# A nanobody against holo-[acyl-carrier protein] synthase

The surface this nanobody covers on the Bacillaceae holo-[acyl-carrier protein] synthase is made of β-strands and neighbouring loops, where aromatic and aliphatic side chains lie among polar ones. All structures and binding changes described here come from computation, and none has been checked by measurement.

Target sequence: MIMGIGIDITELERWHDNKVSRKVFTHSELQWCKGEPDKYAIIWSIKEAVVKALGTGFRNNITWRDIEVINYQNNYLVKLSENVMNTFKINYNRDVFWVNVTKTNDMVLAQVIWERY

Starting nanobody: QVQLQESGGGLVQAGGSLRLSCAASGGTFLLKSMAWFRQAPGKAREFAAGINIPGGRTDYEDSVKGRFTISRDNAKNTMYLQMNSLKPEDTAVYYCAAGLQPISRGDWNPSKLDYWGKGTQVTVSS

Predicted complex (target, then binder):
């Protein structure tokens, strides 16, 4: 069953000036990005799309760092904090977050589908 | 990095049973599918049984249906293959494999799996 869908688009130009707050990104995400604006844009857009798929925005104690984006062999995967998993009754044995990213010269589009089996 | 370790292989008499185990470690929350593949001498590596972690759906190659049962202990991150009514043609190296996405029925092929164990030998004697 589809539990939620989220889409986010961000302009790459936003990410070139390096003034973006680092409060959004985990240590592992920063290590992967290594200052590359396109990678920051990708991670940001995925987090936004996940939040939209959850359908609540950032309520209660949910923050940007509660959603960690992991790149594994050209796949983007999400790791959710205990807070998010408890709030939405998420269990990796029944819940999957499908992540797709499309990048153009100017923009990043992230698409997230939350499916529960 | 995800690591897969098989165990439980060995020599068994035809008609007998074996239970294979595959312990997964290192980032296992990423895994969405696990499978057993097997490779007989002189043959290609072929799908035997698979399980999707979300929902627990299992799939089997036709020649093992009814004899093999795949299962997973979520708490131990360990997949099992119970092999009953073993035949000499089941003789092969059995590989544990895992993927980052659930896999559709009929789409279990080696290119869909991202991580592989080293394999465990199963030999079925007459």
């Amino acid at each position: 069953m589809i539990m939620g869908i989220g889409i986010d688009i961000t302009e790459l130009e936003r990410w070139h000036d390096n003034k973006v707050s680092r409060k959004v990104f985990t240590h592992s995400e920063l290590q992967w990005c290594k200052g590359e604006p396109d990678k920051y844009a990708i991670i940001w857009s995925i987090k936004e799309a996940v939040v939209k798929a959850l359908g609540t925005g950032f309520r209660n104690n949910i923050t940007w760092r509660d959603i960690e984006v992991i790149n594994y062999q050209n796949n983007y995967l999400v790791k959710l904090s205990e807070n998010v998993m408890n709030t939405f009754k998420i269990n990796y044995n029944r819940d999957v977050f499908w992540v797709n990213v499309t990048k153009t010269n100017d923009m990043v589009l992230a698409q997230v589908i939350w499916e529960r089996y | 990095q995800v690591q897969l370790q098989e165990s439980g292989g060995g020599l068994v008499q035809a008609g007998g049973s074996l239970r294979l185990s595959c312990a997964a470690s290192g980032g296992t929350f990423l895994l969405k599918s696990m499978a057993w593949f097997r490779q007989a001498p002189g043959k290609a590596r072929e799908f035997a049984a698979g399980i999707n972690i979300p929902g627990g759906r299992t799939d089997y190659e036709d020649s093992v249906k009814g004899r093999f049962t795949i299962s997973r202990d979520n708490a131990k991150n360990t997949m099992y293959l119970q092999m009953n009514s073993l035949k000499p043609e089941d003789t092969a190296v059995y590989y544990c494999a895992a993927g980052l996405q659930p896999i559709s029925r009929g789409d279990w092929n080696p290119s869909k799996l991202d991580y592989w164990g080293k394999g465990t030998q199963v030999t079925v004697s007459s």

Residues are numbered sequentially along each chain, not by an antibody scheme. At the outset, the binder's CDR1 lies against the target's Ile70, Leu77, Lys79, Tyr92 and Val96. CDR2 covers the target's Asn93, Arg94 and Tyr117, and CDR3 meets its Tyr72, Leu77 and Trp98. Each trial is compared with the parent, the best design up to that point.

## Trial 1: F29W

F29W, in CDR1, gives a predicted gain. The binder's Phe29 rests against the target's Ile70, Lys79 and Tyr92, and tryptophan keeps these partners while also reaching Val78. The larger ring probably covers more nonpolar surface, enough to offset the loss of hydrogen bonds from the binder's Gly55 and Arg72 to the target's Asn93. Trp29 is carried forward.

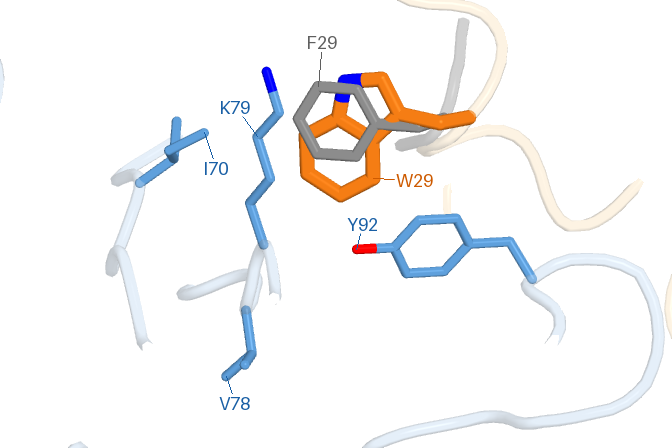
F29W beside the target's Ile70, Val78, Lys79 and Tyr92, with the old side chain gray, the new one orange and target residues blue. Each close-up shows one of several predicted models, with close polar atoms joined by dashes; the text follows the consensus of the predictions, so the two can differ.

## Trial 2: P54I

P54I, in CDR2, brings a large predicted loss. The binder's Pro54 sits against the target's Arg94, Val96 and Tyr117, but with isoleucine there the complex cannot be modelled reliably. Both residues are nonpolar, so the site may depend on proline's compact ring or its restraint of the backbone. Pro54 stays.

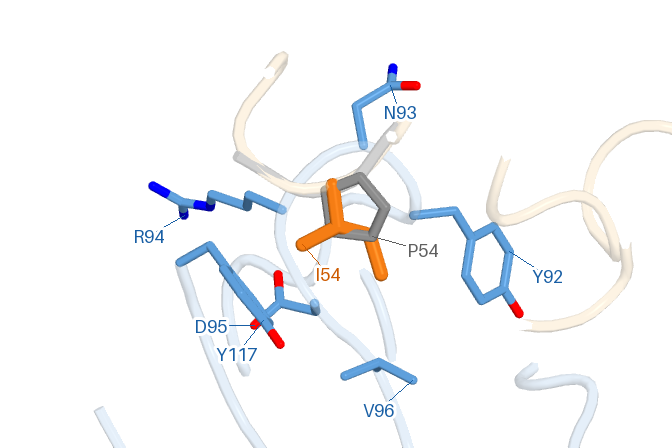
P54I with target residues Tyr92 through Val96 and Tyr117.

## Trial 3: W29F/K32R

With W29F/K32R, both in CDR1, the design is expected to be a weaker binder. Phenylalanine gives up the contact with the target's Val78. The binder's Lys32 lies against the target's Val96, whereas arginine only grazes Val96 and Tyr92. Undoing the tryptophan could itself explain the loss, so arginine's share is uncertain. Neither edit is kept.

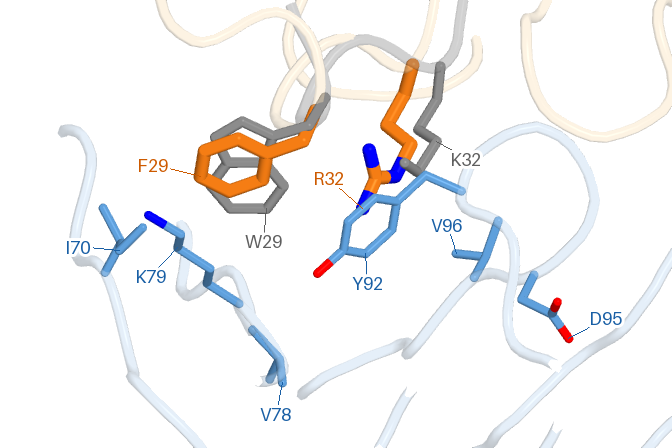
W29F/K32R among the target's Ile70, Val78, Lys79, Tyr92, Asp95 and Val96.

## Trial 4: I53L

I53L, in CDR2, is expected to make a much weaker binder. The binder's Ile53 touches the target's Asn93, and the leucine variant has no dependable placement on the target. That contact alone does not explain the result, though isoleucine's branch next to the backbone may help shape the loop. The parent is unchanged.

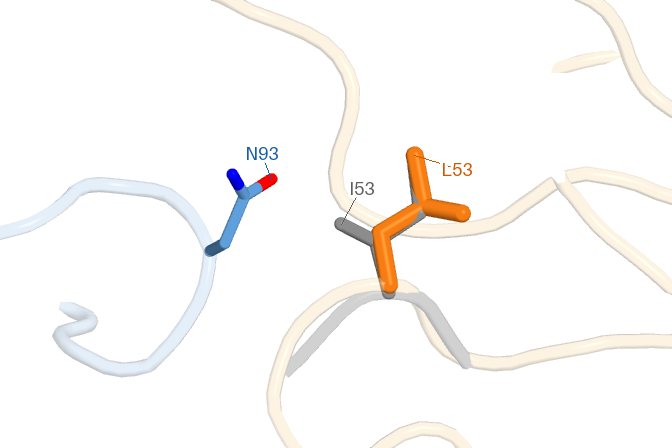
I53L next to the target's Asn93.

## Trial 5: G55D

For G55D, also in CDR2, the result is a predicted loss. The binder's Gly55 only skims the target's Asn93 and Tyr117. Aspartate settles against Tyr117, as does the binder's Pro102, and its Lys32 gains a hydrogen bond to the target's Tyr92 backbone. However, the binder's Ile53 and Asn74 leave Asn93, and its Trp29 leaves Val78. Adding a side chain seems to shift the binder at a net cost, and glycine remains.

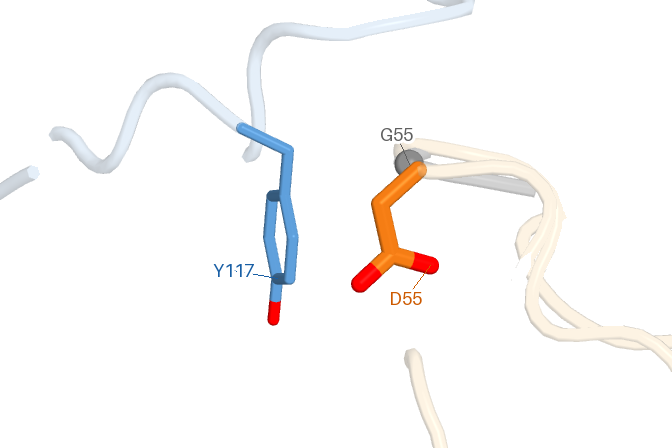
G55D beside the target's Tyr117.

## Trial 6: P54L

P54L leads to a large predicted loss. Proline's fit against the target's Arg94, Val96 and Tyr117 gives way to an unreliable model. Leucine branches farther from the backbone than isoleucine yet fares similarly, which suggests that the ring itself matters. The edit is dropped.

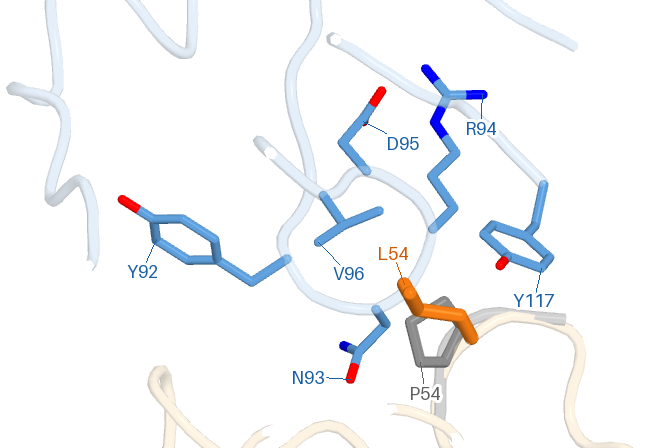
P54L shown with target residues Tyr92 through Val96 and Tyr117.

## Trial 7: K32Y

The K32Y variant is expected to be a far weaker binder. Lysine lies along the target's Val96, while tyrosine leaves the binder's position unresolved. A rigid, neutral ring may be a poor substitute for a flexible chain with a charged tip. Lys32 is retained.

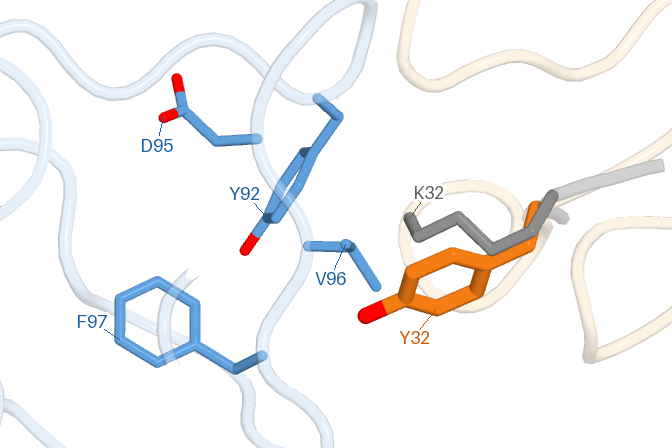
K32Y near the target's Tyr92, Asp95, Val96 and Phe97.

## Trial 8: L100E

L100E, in CDR3, produces a large predicted loss. The binder's Leu100 nestles against the target's Tyr72 and Leu77, and no trustworthy complex emerges with glutamate. A carboxylate would probably have to shed water to sit between these largely nonpolar side chains, with little compensation. Leucine stays.

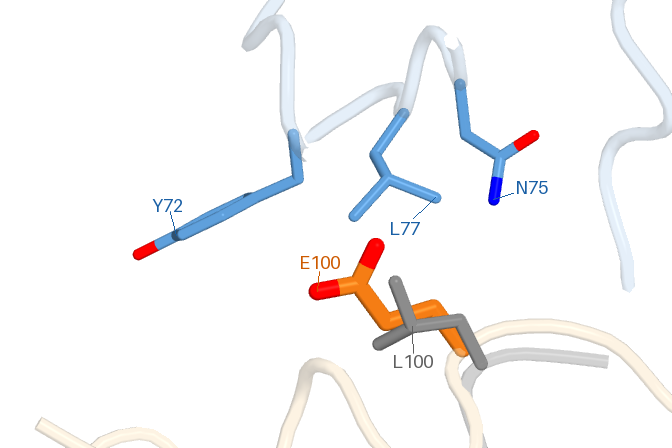
L100E with the target's Tyr72, Asn75 and Leu77.

## Trial 9: D114T

D114T, near the end of CDR3, yields a predicted gain. The binder's Asp114 makes only glancing contact with the target's Gln73, whereas threonine rests against Tyr72. Elsewhere, the binder's Lys32 forms a hydrogen bond to the target's Tyr92 backbone. A neutral side chain bearing a methyl group plausibly suits the aromatic neighbour better than a carboxylate does. Thr114 joins the parent.

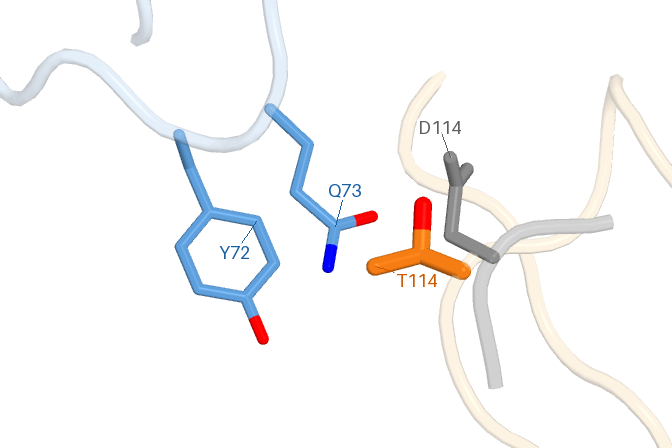
D114T beside the target's Tyr72 and Gln73.

## Trial 10: P54L/P102L

P54L/P102L, spanning CDR2 and CDR3, is expected to give a much weaker binder. In the parent, Pro54 meets the target's Arg94, Val96 and Tyr117, and Pro102 meets Val96 and Trp98. The variant cannot be placed with confidence. Since P54L alone is already damaging, little can be inferred about position 102. Both edits are discarded.

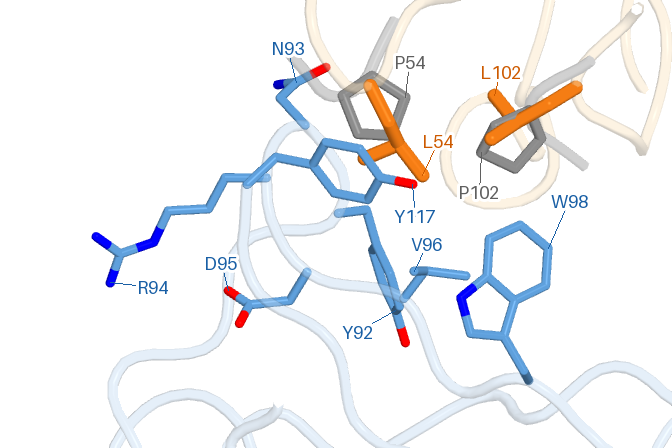
P54L/P102L with target residues Tyr92 through Val96, Trp98 and Tyr117.

## Trial 11: P102S

A large predicted loss follows P102S. The binder's proline offers a hydrocarbon surface to the target's Val96 and Trp98, and with serine no convincing arrangement is found. Serine is probably too small and polar to cover this hydrophobic patch. The parent stands.

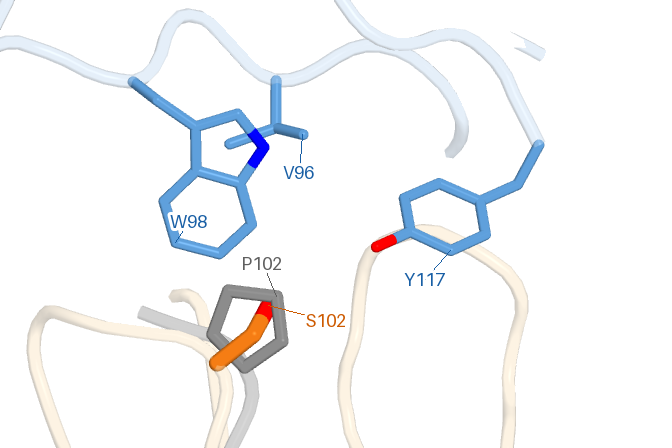
P102S facing the target's Val96, Trp98 and Tyr117.

## Trial 12: K32I

K32I is expected to make the nanobody a much weaker binder. The parent's Lys32 touches the target's Val96 and hydrogen-bonds to its Tyr92 backbone, while the isoleucine variant gives no reliable complex. Isoleucine supplies hydrocarbon but lacks lysine's reach and amino group, either of which may matter. It is not kept.

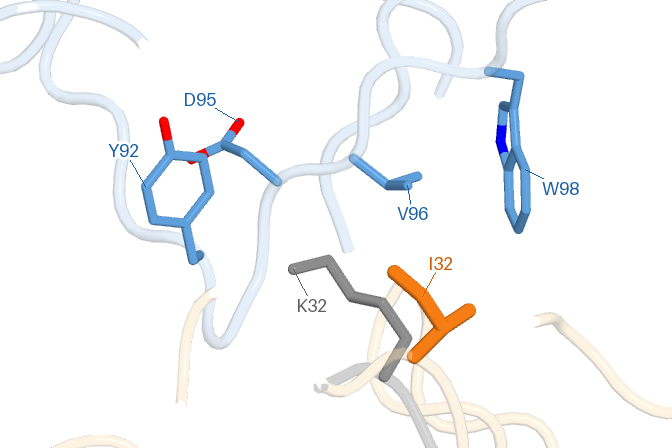
K32I among the target's Tyr92, Asp95, Val96 and Trp98.

## Trial 13: Y115Q

With Y115Q, at the end of CDR3, the design is expected to be a stronger binder. The binder's Tyr115 lies against the target's Tyr72 and hydrogen-bonds to it. Glutamine bonds to the target's Gln73 instead, as now does the binder's Thr114. The binder's Leu100 also reaches the target's Asn75, and its Pro102 reaches Tyr117. Replacing the ring with a slimmer polar chain may let the whole loop settle more closely. Gln115 is carried forward.

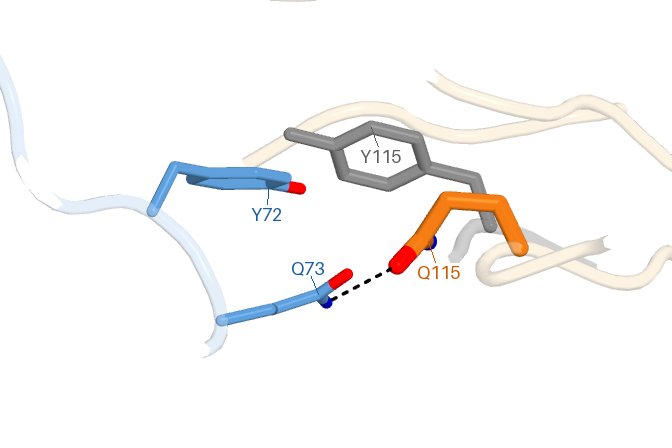
Y115Q with the target's Tyr72 and Gln73.

## Trial 14: P102L

P102L on its own gives a predicted loss. Leucine keeps proline's contacts with the target's Trp98 and Tyr117 but not with Val96. The binder's Leu30, Lys32 and Leu100 lose their respective links to the target's Tyr72, Tyr92 backbone and Asn75. In return, the binder's Trp29 meets Leu77, its Thr114 leans on Gln73, and its Arg72 bonds to Asn93. Leucine appears to be accommodated only by a rearrangement that costs more than it returns, and it is set aside.

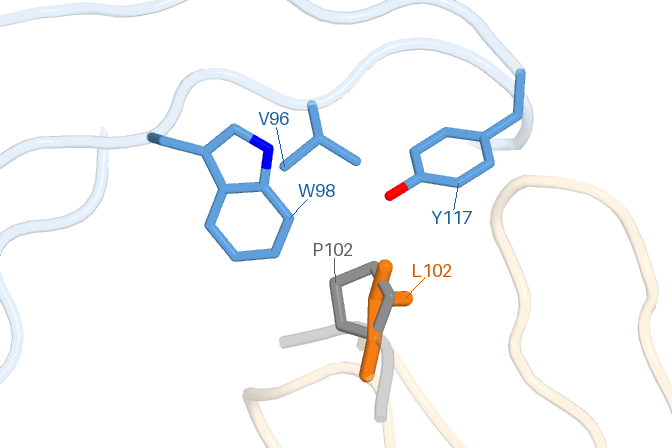
P102L against the target's Val96, Trp98 and Tyr117.

## Trial 15: K32M

K32M results in a large predicted loss. Methionine touches the target's Tyr92, but loses lysine's hydrogen bond to that residue's backbone and its contact with Val96. A restored backbone hydrogen bond between the binder's Gly55 and the target's Asn93 does not compensate. Methionine is also long and flexible, so the result suggests that lysine's charged tip matters. Lys32 remains.

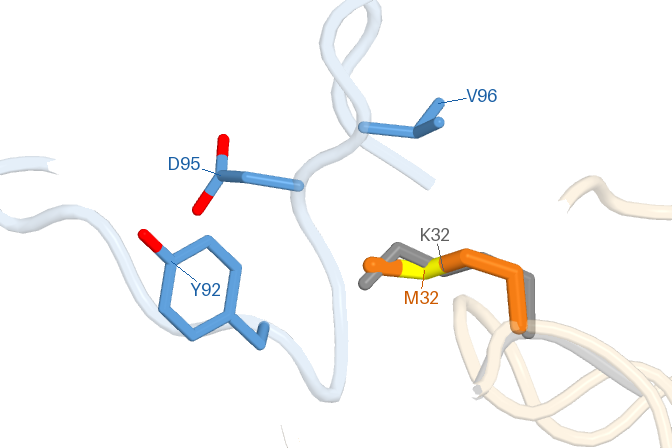
K32M near the target's Tyr92, Asp95 and Val96.

## Trial 16: L30F/P102I

L30F/P102I, in CDR1 and CDR3, brings a predicted gain. Phenylalanine keeps leucine's partners, the target's Tyr72 and Leu77, and may cover them more fully. Isoleucine keeps proline's contacts with the target's Trp98 and Tyr117 while releasing Val96.

Around them, the binder's Trp29 trades the target's Ile70 for Leu77, which the binder's Leu100 leaves. The binder's Gly55 and Arg72 both hydrogen-bond to the target's Asn93, while its Lys32 loses the bond to Tyr92. Neither edit is tested alone, so the credit belongs to the pair, and both enter the parent.

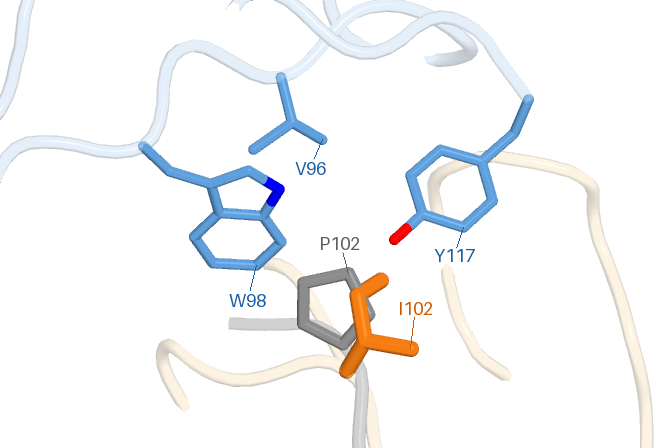
The P102I edit with the target's Val96, Trp98 and Tyr117.

## Trial 17: L100W/T114S

The L100W/T114S variant, edited twice in CDR3, is expected to be a far weaker binder. Tryptophan retains leucine's contact with the target's Tyr72 but exchanges Asn75 for Gln73. Serine, like threonine in this parent, only brushes Gln73, and the binder's Trp29 regains the target's Ile70. The bulky indole may fit poorly, though its effect cannot be separated from the loss of threonine's methyl group. Neither edit is adopted.

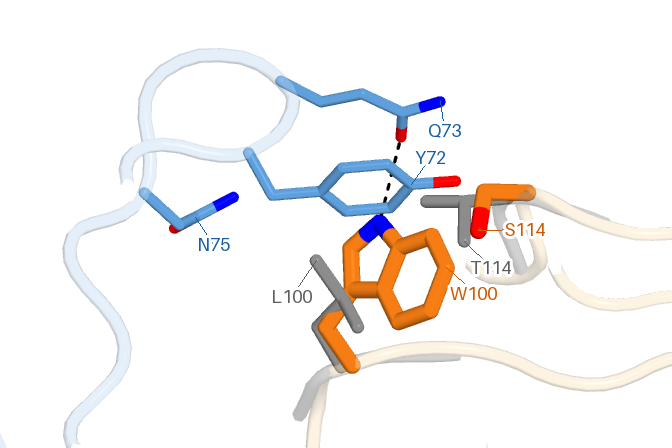
L100W/T114S beside the target's Tyr72, Gln73 and Asn75.

## Trial 18: F30Q

F30Q gives a large predicted loss. The binder's Phe30 rests against the target's Tyr72 and Leu77, whereas glutamine leaves Tyr72 and scarcely reaches Leu77. The binder's Leu100 also loses the target's Asn75, although its Trp29 recovers Ile70. A polar amide evidently covers this patch less well than leucine or phenylalanine. Phe30 stays.

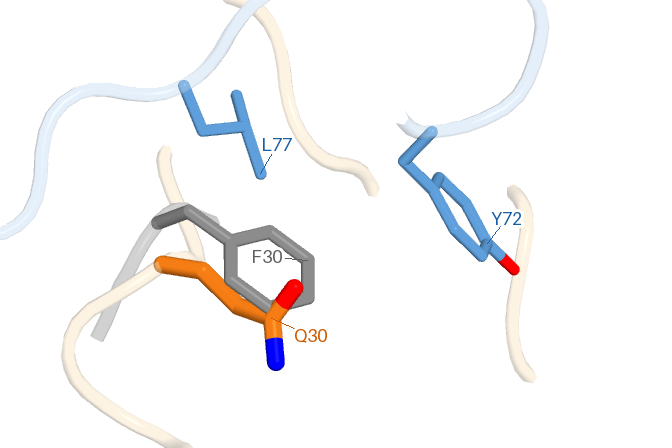
F30Q with the target's Tyr72 and Leu77.

## What the target wants from a binder

The best design comes from trial 16 and carries F29W/L30F/P102I/D114T/Y115Q. It is expected to be a much stronger binder than the starting nanobody, and its interface is modelled with confidence.

Final nanobody: QVQLQESGGGLVQAGGSLRLSCAASGGTWFLKSMAWFRQAPGKAREFAAGINIPGGRTDYEDSVKGRFTISRDNAKNTMYLQMNSLKPEDTAVYYCAAGLQIISRGDWNPSKLTQWGKGTQVTVSS

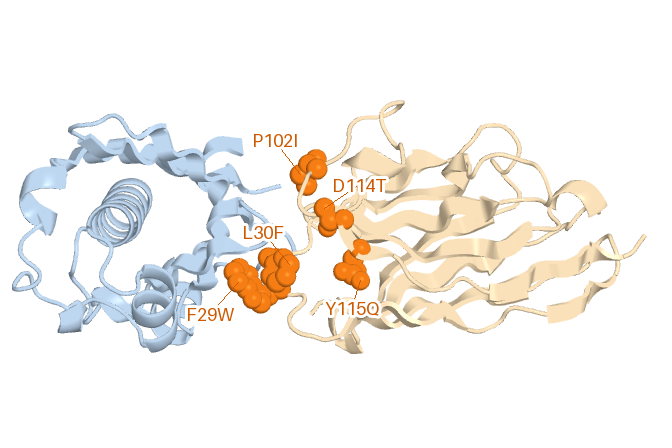
The final complex, with the target pale blue, the binder pale orange and side chains that differ from the start shown as orange spheres.

The predictions favor hydrophobic side chains over the target's strands. In CDR1, Trp29 spans the target's Leu77, Val78, Lys79 and Tyr92, and Phe30 covers Tyr72 and Leu77. In CDR3, Leu100 meets the target's Tyr72 and Asn75, and Ile102 meets Trp98 and Tyr117, although isoleucine is supported only together with Phe30. The polar replacements tried at binder positions 30, 100 and 102 all bring large predicted losses. Added bulk is no guarantee either, as Leu102 and the variant containing Trp100 show.

Other binder positions favor their original residues. Lys32, against the target's Val96, is preferred to tyrosine, isoleucine and methionine. CDR2 does best with Ile53 and Gly55 at the target's Asn93, joined there by framework residues Arg72 and Asn74, and with Pro54 against Arg94, Val96 and Tyr117. Even conservative-looking changes in this loop are best avoided.

At the binder's edge, near the target's Tyr72 and Gln73, the predictions favor neutral, polar Thr114 and Gln115 over aspartate and tyrosine, although neither is a main contact in the final model. Individual hydrogen bonds to the target's Tyr92 and Asn93 appear in both better and worse designs, so they are a poor guide on their own. The more consistent preference is for well-fitted nonpolar cover on the strands, with Lys32 and CDR2 left intact.